The binder covers a face of a phage protein from Bacillaceae, made of several strands with a helix and loops alongside. Nonpolar and charged side chains lie close together across this surface.

Target sequence: MNEQQKEFMKKQKKMIVDSLKKYFPTIPLFEDEMAEDEEKEFIKNKKYLAFVLSMGDFTPSNLGNLTQSFSIDYYSEDRDDVDETLIDIISLVEKIPTVSFVRTTKMRARAANTDRFVDVVTLDFRRFVKYECRV

Starting design, an 82-residue minibinder: PSAEELARIFDEILEEASKYLDAPFIERVREIVRENIYSDLEDVIRAAKRVLYLAGGDSEDLARKLRELIRGLKELHAERNS

Predicted complex (target, then binder):
């Protein structure tokens, strides 16, 4: 059931991942979450630089279609080009068919009693997915 | 665990995390939890992961508590969508 639709979903996700890795080869990309050992490396060696891609919930759309949300969390430390980078991410991901940008949500964290700032930006997107809706 | 219990546990964890992260960030996470714990658990789970990734290196105990919280939130999310 849904064989072509499942292949389409896998291909789209791969296109998202590959586009980000190609354009941003120095930014590690994690799917869903970081493993415990990846967390330790992230803190130690990467200056809080990462993408985390999360596939979200489905909601109904029109007959035979679903909308699925997904997000990319972008972590960076001590950057002055965050907005410029966000525009590039939006353009790359929106090139993928059925994908639309929804919004960004910006947060900034400072490690207590230090001058280290980490920007955390969630970019929310949605995609349309066909499915077999009679069974 | 109920949404109320998970929200309370998250608040206790945030109090501990406030030793390592600044107050505006911690308060923003509290707002996300309050606004979403009964509706958009994906946002709460993402907020918990942010705290883990930003502060979990400062305390193994904090990191363990956050991973347990995230597991509980994922279980609640799955129950609501099953």
């Amino acid at each position: 059931m849904n064989e072509q639709q499942k292949e389409f979903m896998k291909k789209q996700k791969k296109m998202i991942v590959d586009s980000l890795k190609k354009y941003f080869p120095t930014i590690p990309l994690f799917e869903d979450e970081m493993a415990e050992d990846e967390e330790k490396e992230f803190i130690k060696n990467k200056k809080y630089l990462a993408f985390v891609l999360s596939m979200g919930d489905f909601t109904p759309s029109n007959l035979g279609n679903l909308t699925q949300s997904f997000s990319i969390d972008y972590y960076s430390e001590d950057r002055d080009d965050v907005d410029e980078t966000l525009i590039d991410i939006i353009s790359l991901v929106e090139k993928i068919p059925t994908v639309s940008f929804v919004r960004t949500t910006k947060m900034r964290a400072r490690a207590a009693n230090t001058d280290r700032f980490v920007d955390v930006v969630t970019l929310d997107f949605r995609r349309f997915v066909k499915y077999e809706c009679r069974v | 665990p109920s949404a109320e219990e998970l929200a309370r546990i998250f608040d206790e964890i945030l109090e501990e995390a406030s030793k390592y992260l600044d107050a505006p960030f911690i308060e923003r996470v509290r707002e996300i939890v309050r606004e979403n714990i009964y509706s958009d658990l994906e946002d709460v789970i993402r907020a918990a992961k942010r705290v883990l990734y930003l502060a979990g290196g400062d305390s193994e105990d904090l990191a363990r508590k956050l991973r347990e919280l995230i597991r509980g939130l994922k279980e609640l999310h799955a129950e609501r969508n099953s």

All structures and binding effects described here are computed, not measured. Substitutions are always in the binder, and each design is made from and compared with the template, the best design so far.

## Design 1: L21Y + D22Q

Both positions lie in a binder loop. L21 grazes target A109, R110 and A112, while D22 packs against target R110 and hydrogen bonds to its backbone. With L21Y + D22Q, the binder is predicted to bind far less avidly. No reliable pose emerges. Larger side chains could disturb the loop's backbone pairing, but either substitution may be responsible.

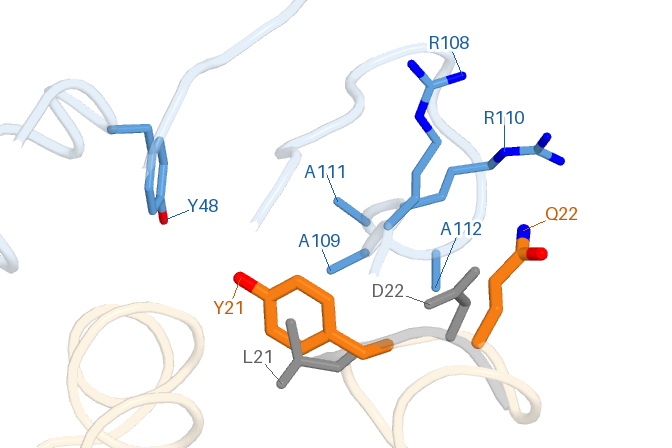
L21Y and D22Q near target R108 to A112, with old side chains gray, new ones orange and target residues blue. Throughout, dashed lines are the polar contacts of just the one model drawn; only those that persist from model to model count as bonds in the text.

## Design 2: L21A + Y53E + R67S

Alongside loop residue L21, this changes Y53 in helix 3, which rests on target M34, E39, F42 and Y75, and R67 in helix 4, which forms salt bridges with target E36 and E39. With these in place, the binder is predicted to underperform the template badly. Its placement is uncertain. Adding a carboxylate and removing an arginine plausibly suits this acidic patch poorly.

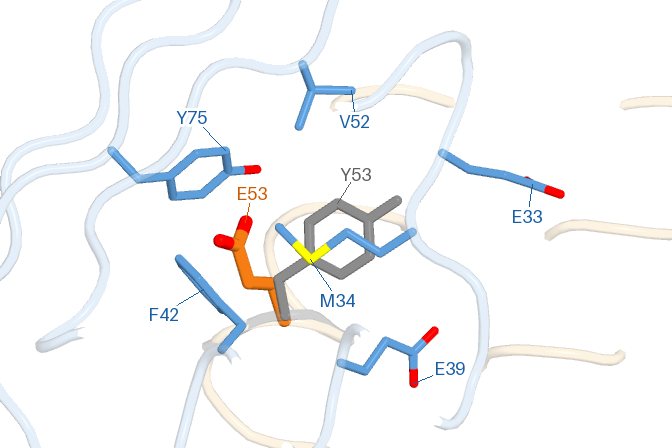
Y53E, laid onto the template's pose, near target E33, M34, E39, F42 and Y75.

## Design 3: V29I

V29, in helix 2, only brushes target M107. With V29I, the modelled binder holds the target more firmly. Isoleucine packs against M107, so its extra methyl group probably improves nonpolar contact, although binder R46 loses its hydrogen bond to target S71. This becomes the template.

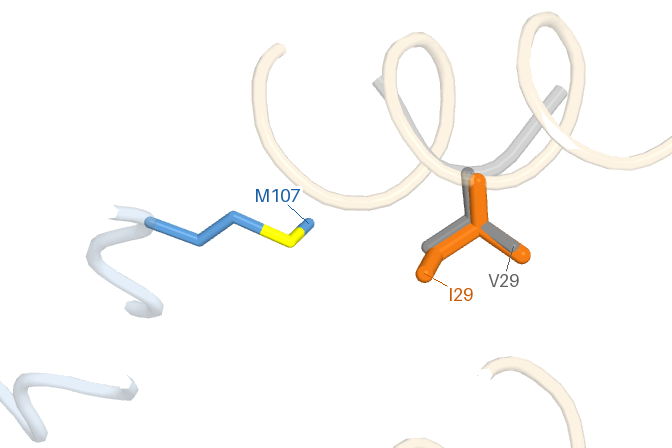
V29I beside target M107.

## Design 4: E42D + R46L + R67N

In helix 3, E42 lies against target G56 and D57, and R46 lightly touches target S71, D73, T122 and D124. R67 pairs with target E36 and E39. With all three replaced, the binder is expected to bind far less avidly. No dependable pose is found. Removing two positive charges facing acidic residues is a possible cause.

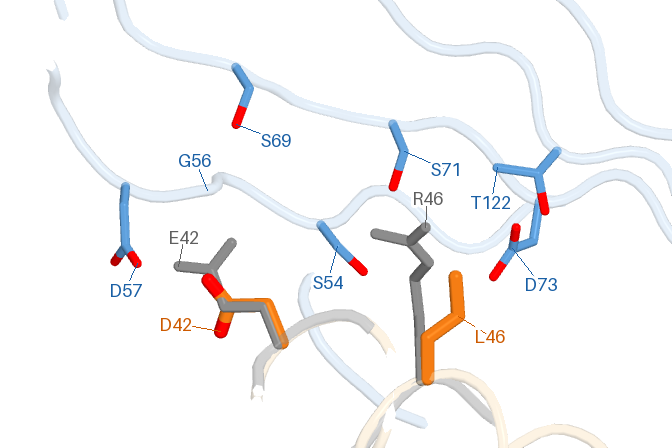
E42D and R46L, laid onto the template's pose, near target G56, D57, S71, D73 and T122.

## Design 5: D22I + I29Y + E42S

D22 bonds to the backbone of target R110, I29 packs on target M107, and E42 sits against target G56 and D57. With these substitutions in place, the binder falls far short of the template in the prediction. Three separate contact sites change and the pose is unresolved, so the cause is unclear.

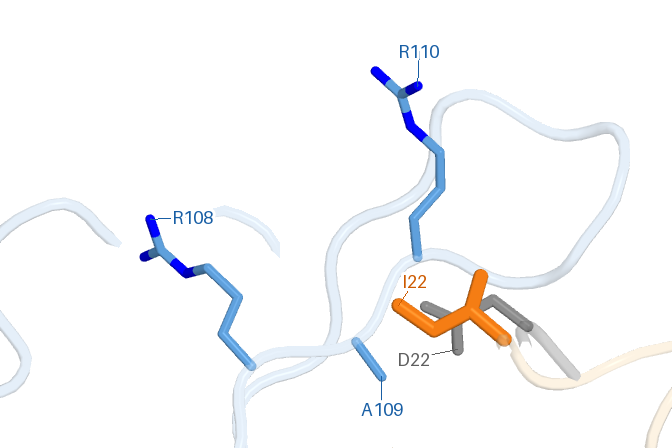
D22I beside target R108, A109 and R110.

## Design 6: Y38G + R50I + Y53R

Loop residue Y38 has no lasting target contact. R50, in helix 3, pairs with target D73, hydrogen bonds to T122 and packs on M107 and V120. Y53 rests on target M34, E39, F42 and Y75. With all three changed, the binder is predicted to hold the target more firmly.

R53 keeps that packing, adding salt bridges to target E33 and E39 and a hydrogen bond to Y75. Arginine seems well suited here, with a long stem for the nonpolar residues and a charged tip for the acids. I50 packs on target V120, and G38 makes no steady contact. Binder R46 regains target S71 and binder L54 gains a backbone hydrogen bond with target Y48, while I29 loses its packing. The credit is shared, and all three carry forward in the new template.

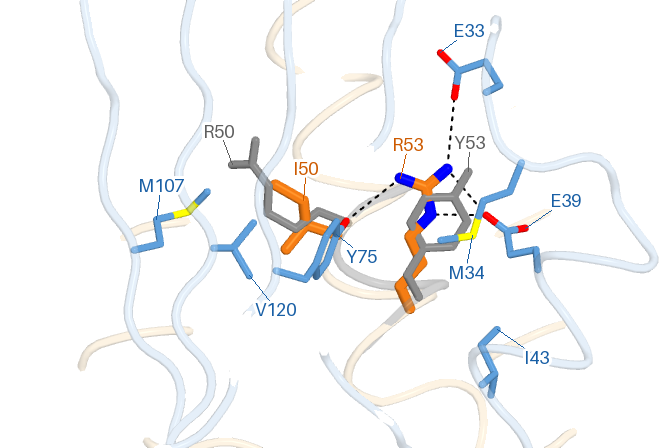
R50I and Y53R among target E33, M34, E39, Y75, M107 and V120.

## Design 7: R28F + L54K

R28, in helix 2, lies on target M107. L54, in helix 3, nestles among target Y48, Y75, V118 and V120. With R28F + L54K, the binder is expected to bind far less avidly. The model cannot place it reliably. Burying lysine's charge in a nonpolar pocket is a likely cost, though F28 may contribute.

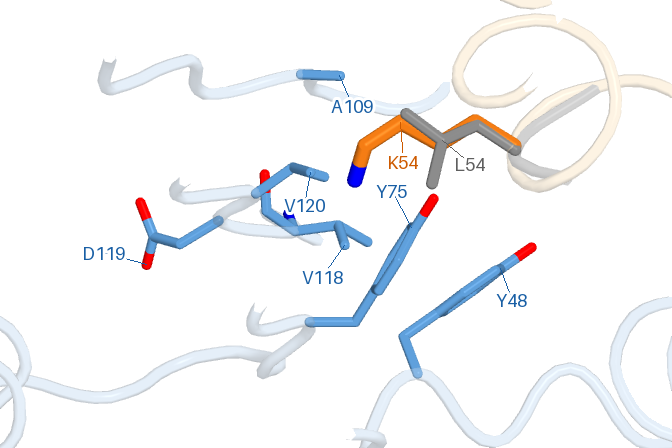
L54K, laid onto the template's pose, near target Y48, Y75, V118 and V120.

## Design 8: F25V + K49Y

F25, in helix 2, covers target M107 and A109, and K49, in helix 3, forms a salt bridge with target E33. With F25V + K49Y in place, the binder is computed to underperform the template by a wide margin. V25 touches the same residues, and Y49 packs against and hydrogen bonds to E33. The smaller nonpolar surface and the lost charge pair could both matter.

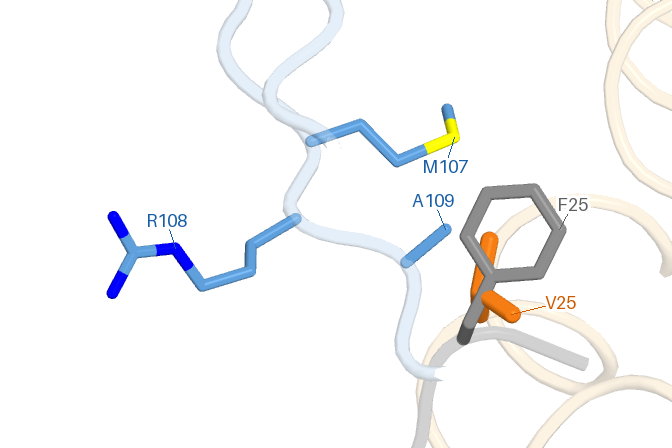
F25V beside target M107, R108 and A109.

## Design 9: D58H

D58, in helix 3, forms a salt bridge with target K46. With D58H, the modelled binder holds the target about as firmly. Histidine packs on target I43 instead, and neighbouring contacts shift, perhaps offsetting the lost bridge. The template keeps D58.

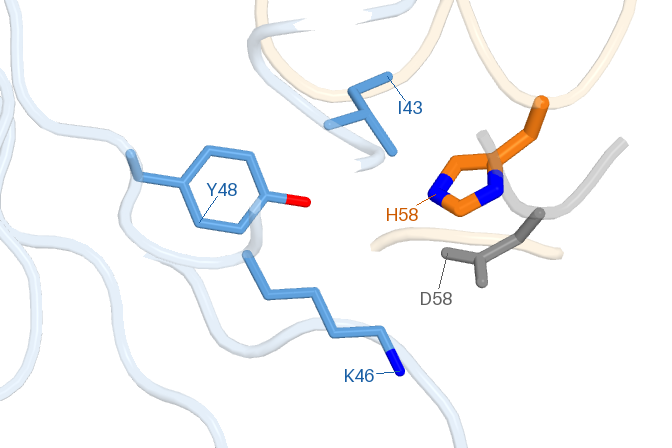
D58H near target I43, K46 and Y48.

## Design 10: F25M + R28Q + R46K

F25 and R28 both pack on target M107, while R46 engages target S71, D73 and T122. With these substitutions, the binder is expected to bind less avidly. M25 and K46 keep their predecessors' partners, and Q28 adds a hydrogen bond to the backbone of target K106. The contacts do not explain the decline.

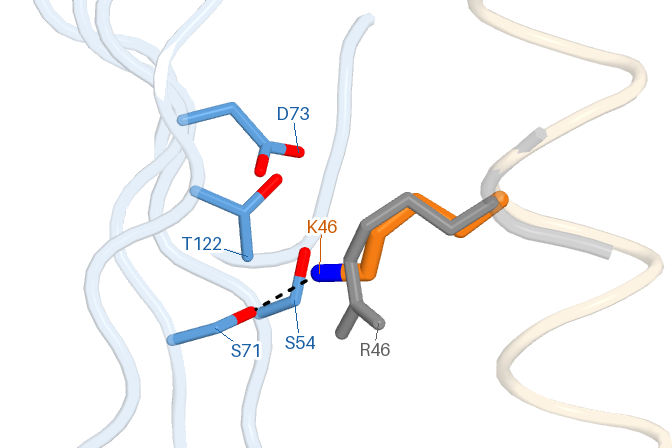
R46K near target S71, D73 and T122.

## Design 11: F25Y

F25 lies over target M107 and A109. With F25Y in place, the binder is predicted to underperform the template. Tyrosine keeps both partners, but binder L54 loses its backbone hydrogen bond with target Y48. The added hydroxyl may fit this nonpolar spot poorly and nudge the binder.

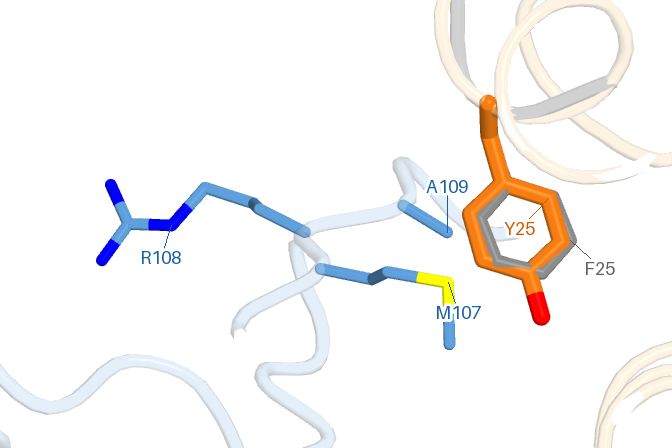
F25Y beside target M107, R108 and A109.

## Design 12: D22I + D58T

D22 packs on target A109 and R110 and bonds to the R110 backbone, while D58 pairs with target K46. With D22I + D58T, the modelled binder holds the target far less firmly. I22 keeps the backbone-to-backbone bond but cannot make aspartate's side-chain hydrogen bond, and T58 has no steady partner. Since design 9 tolerates losing the K46 bridge, suspicion leans toward position 22.

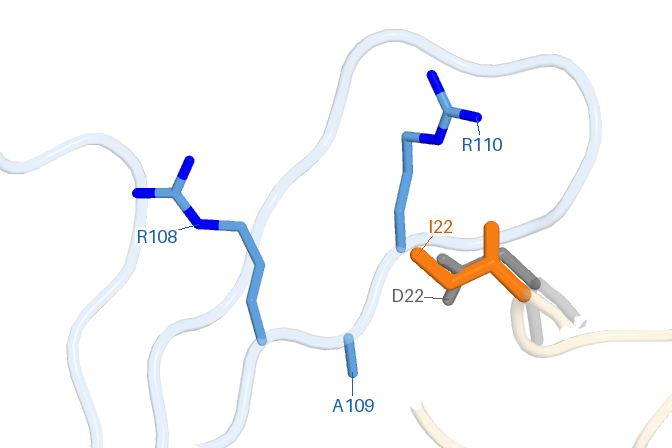
D22I beside target R108, A109 and R110.

## Design 13: I29V + D43E

In this template I29 only skims target M107, and D43, in helix 3, has no persistent contact. With I29V + D43E, the binder is predicted to bind more avidly. V29 also skims M107, E43 comes near the like charge of target D124, and binder F25 gains packing on target R108. These contacts offer no clear explanation, though glutamate generally favors helices more than aspartate does. Both substitutions enter the template, undoing V29I.

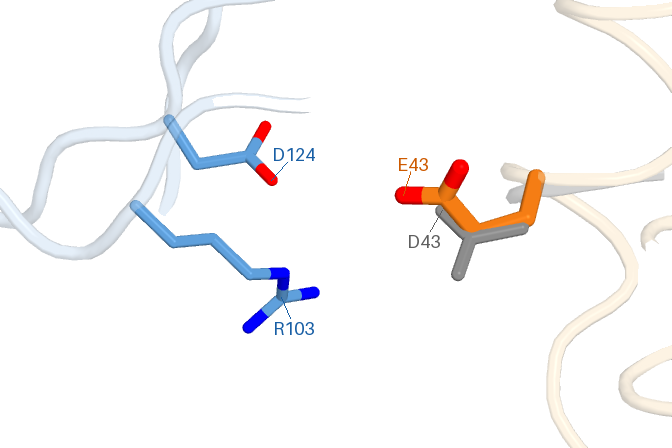
D43E near target R103 and D124.

## Design 14: E42L + R53K + R67Y

E42 sits near the like charge of target D57, R53 spans the target site around E33, E39 and Y75, and R67 now packs on target K40. With these substitutions in place, the binder is predicted to trail the template by far. L42 packs on target G56 and D57, while Y67 makes only glancing contact. K53 keeps the E39 bridge but loses E33, M34 and the Y75 hydrogen bond, and binder K49 also loses E33. Lysine may lack the reach and broad bonding tip needed here, though it is not tested alone.

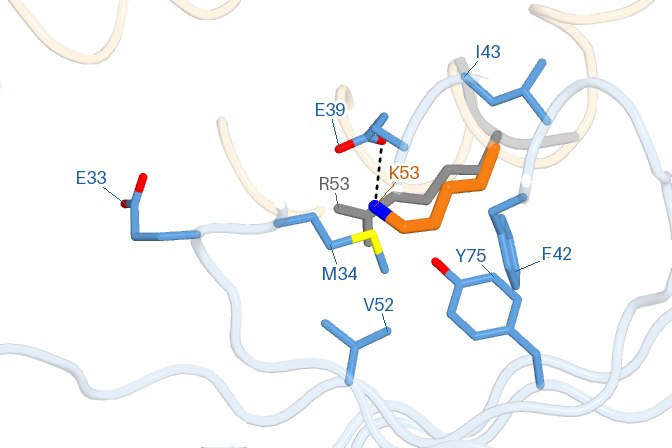
R53K near target E33, M34, E39, F42 and Y75.

## Design 15: D22W + R53I + L54A

D22 bonds to target R110, R53 bridges target E33 and E39, and L54 packs on target Y48 and V118. With all three replaced, the binder is expected to hold the target far less firmly. No trustworthy pose results, plausibly because polar anchors and nonpolar packing are removed together.

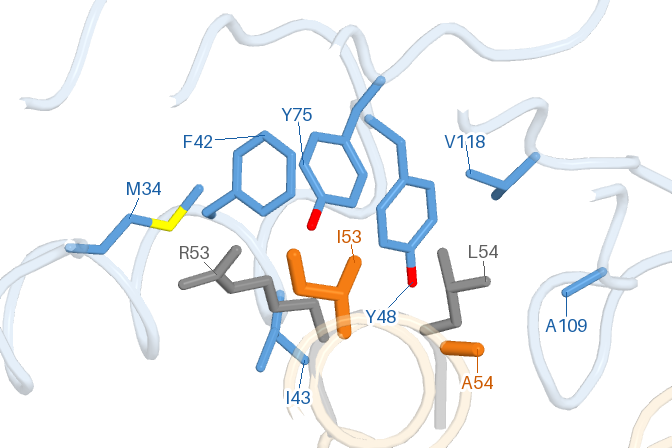
R53I and L54A, laid onto the template's pose, near target M34, F42, Y48, Y75 and V118.

## Design 16: Y20H

Y20, in helix 1, makes a backbone-to-backbone hydrogen bond with target A112. With Y20H, the binder is predicted to bind much as before. Histidine preserves the bond, which probably depends little on the side chain. The template keeps Y20.

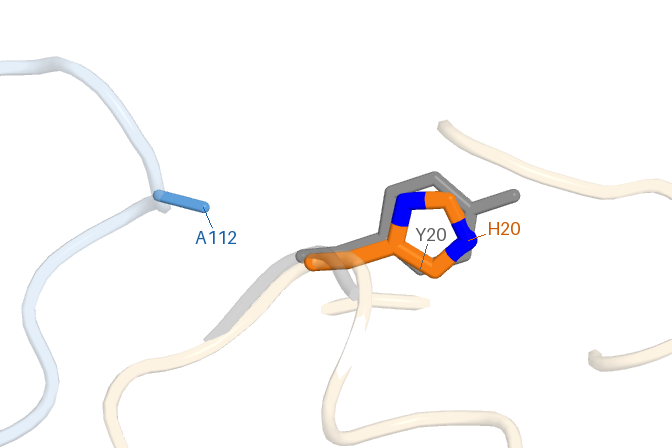
Y20H beside target A112.

## Design 17: R53S + G57E + D58V

In helix 3, R53 pairs with target E33 and E39, G57 grazes target I43 and K46, and D58 pairs with K46. With these substitutions in place, the binder is computed to underperform the template greatly. S53 still touches target M34 and Y75, E57 packs on K40, and V58 on I43. These contacts probably cannot replace the salt bridges lost at 53 and 58 and between binder R46 and target D73.

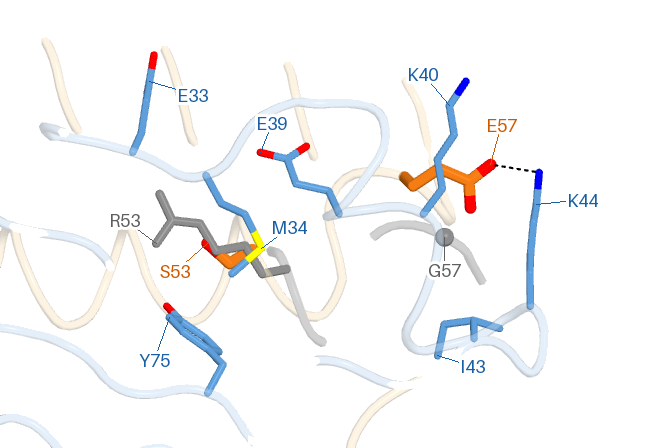
R53S and G57E near target E33, M34, E39, K40, I43 and Y75.

## What this target wants

The best overall is design 13, which carries Y38G + D43E + R50I + Y53R and is predicted to bind far better than the start, with a confidently modelled interface.

Final sequence: PSAEELARIFDEILEEASKYLDAPFIERVREIVRENIGSDLEEVIRAAKIVLRLAGGDSEDLARKLRELIRGLKELHAERNS

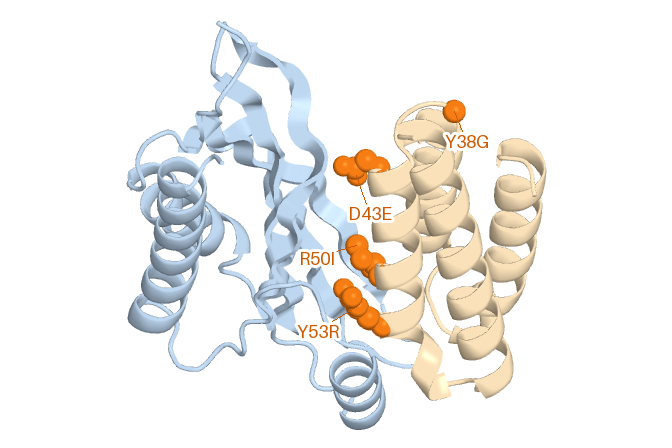
The final complex, with the target pale blue, the binder pale orange and side chains that differ from the start as orange spheres.

The predictions favor a helix 3 that presents positive charges to the target's acids: R53 to E33 and E39, K49 to E33, and R46 to D73. Between these, they favor nonpolar packing, with binder I50 on target V120, L52 on I43, and L54 on Y48 and V118. On helix 2, phenylalanine is preferred at 25, covering target M107 to A109, with binder R28 and I32 also on M107. In the loop, aspartate at 22 suits the backbone of target R110.

Histidine is tolerated at binder positions 20 and 58, and the preference between valine and isoleucine at 29 remains unsettled. The predictions disfavor tyrosine at 25, and also designs that replace D22 or R53, remove the charge at 46 or 49, or put lysine or alanine at 54. Apart from F25Y, these warnings come from combined substitutions, so each is tentative.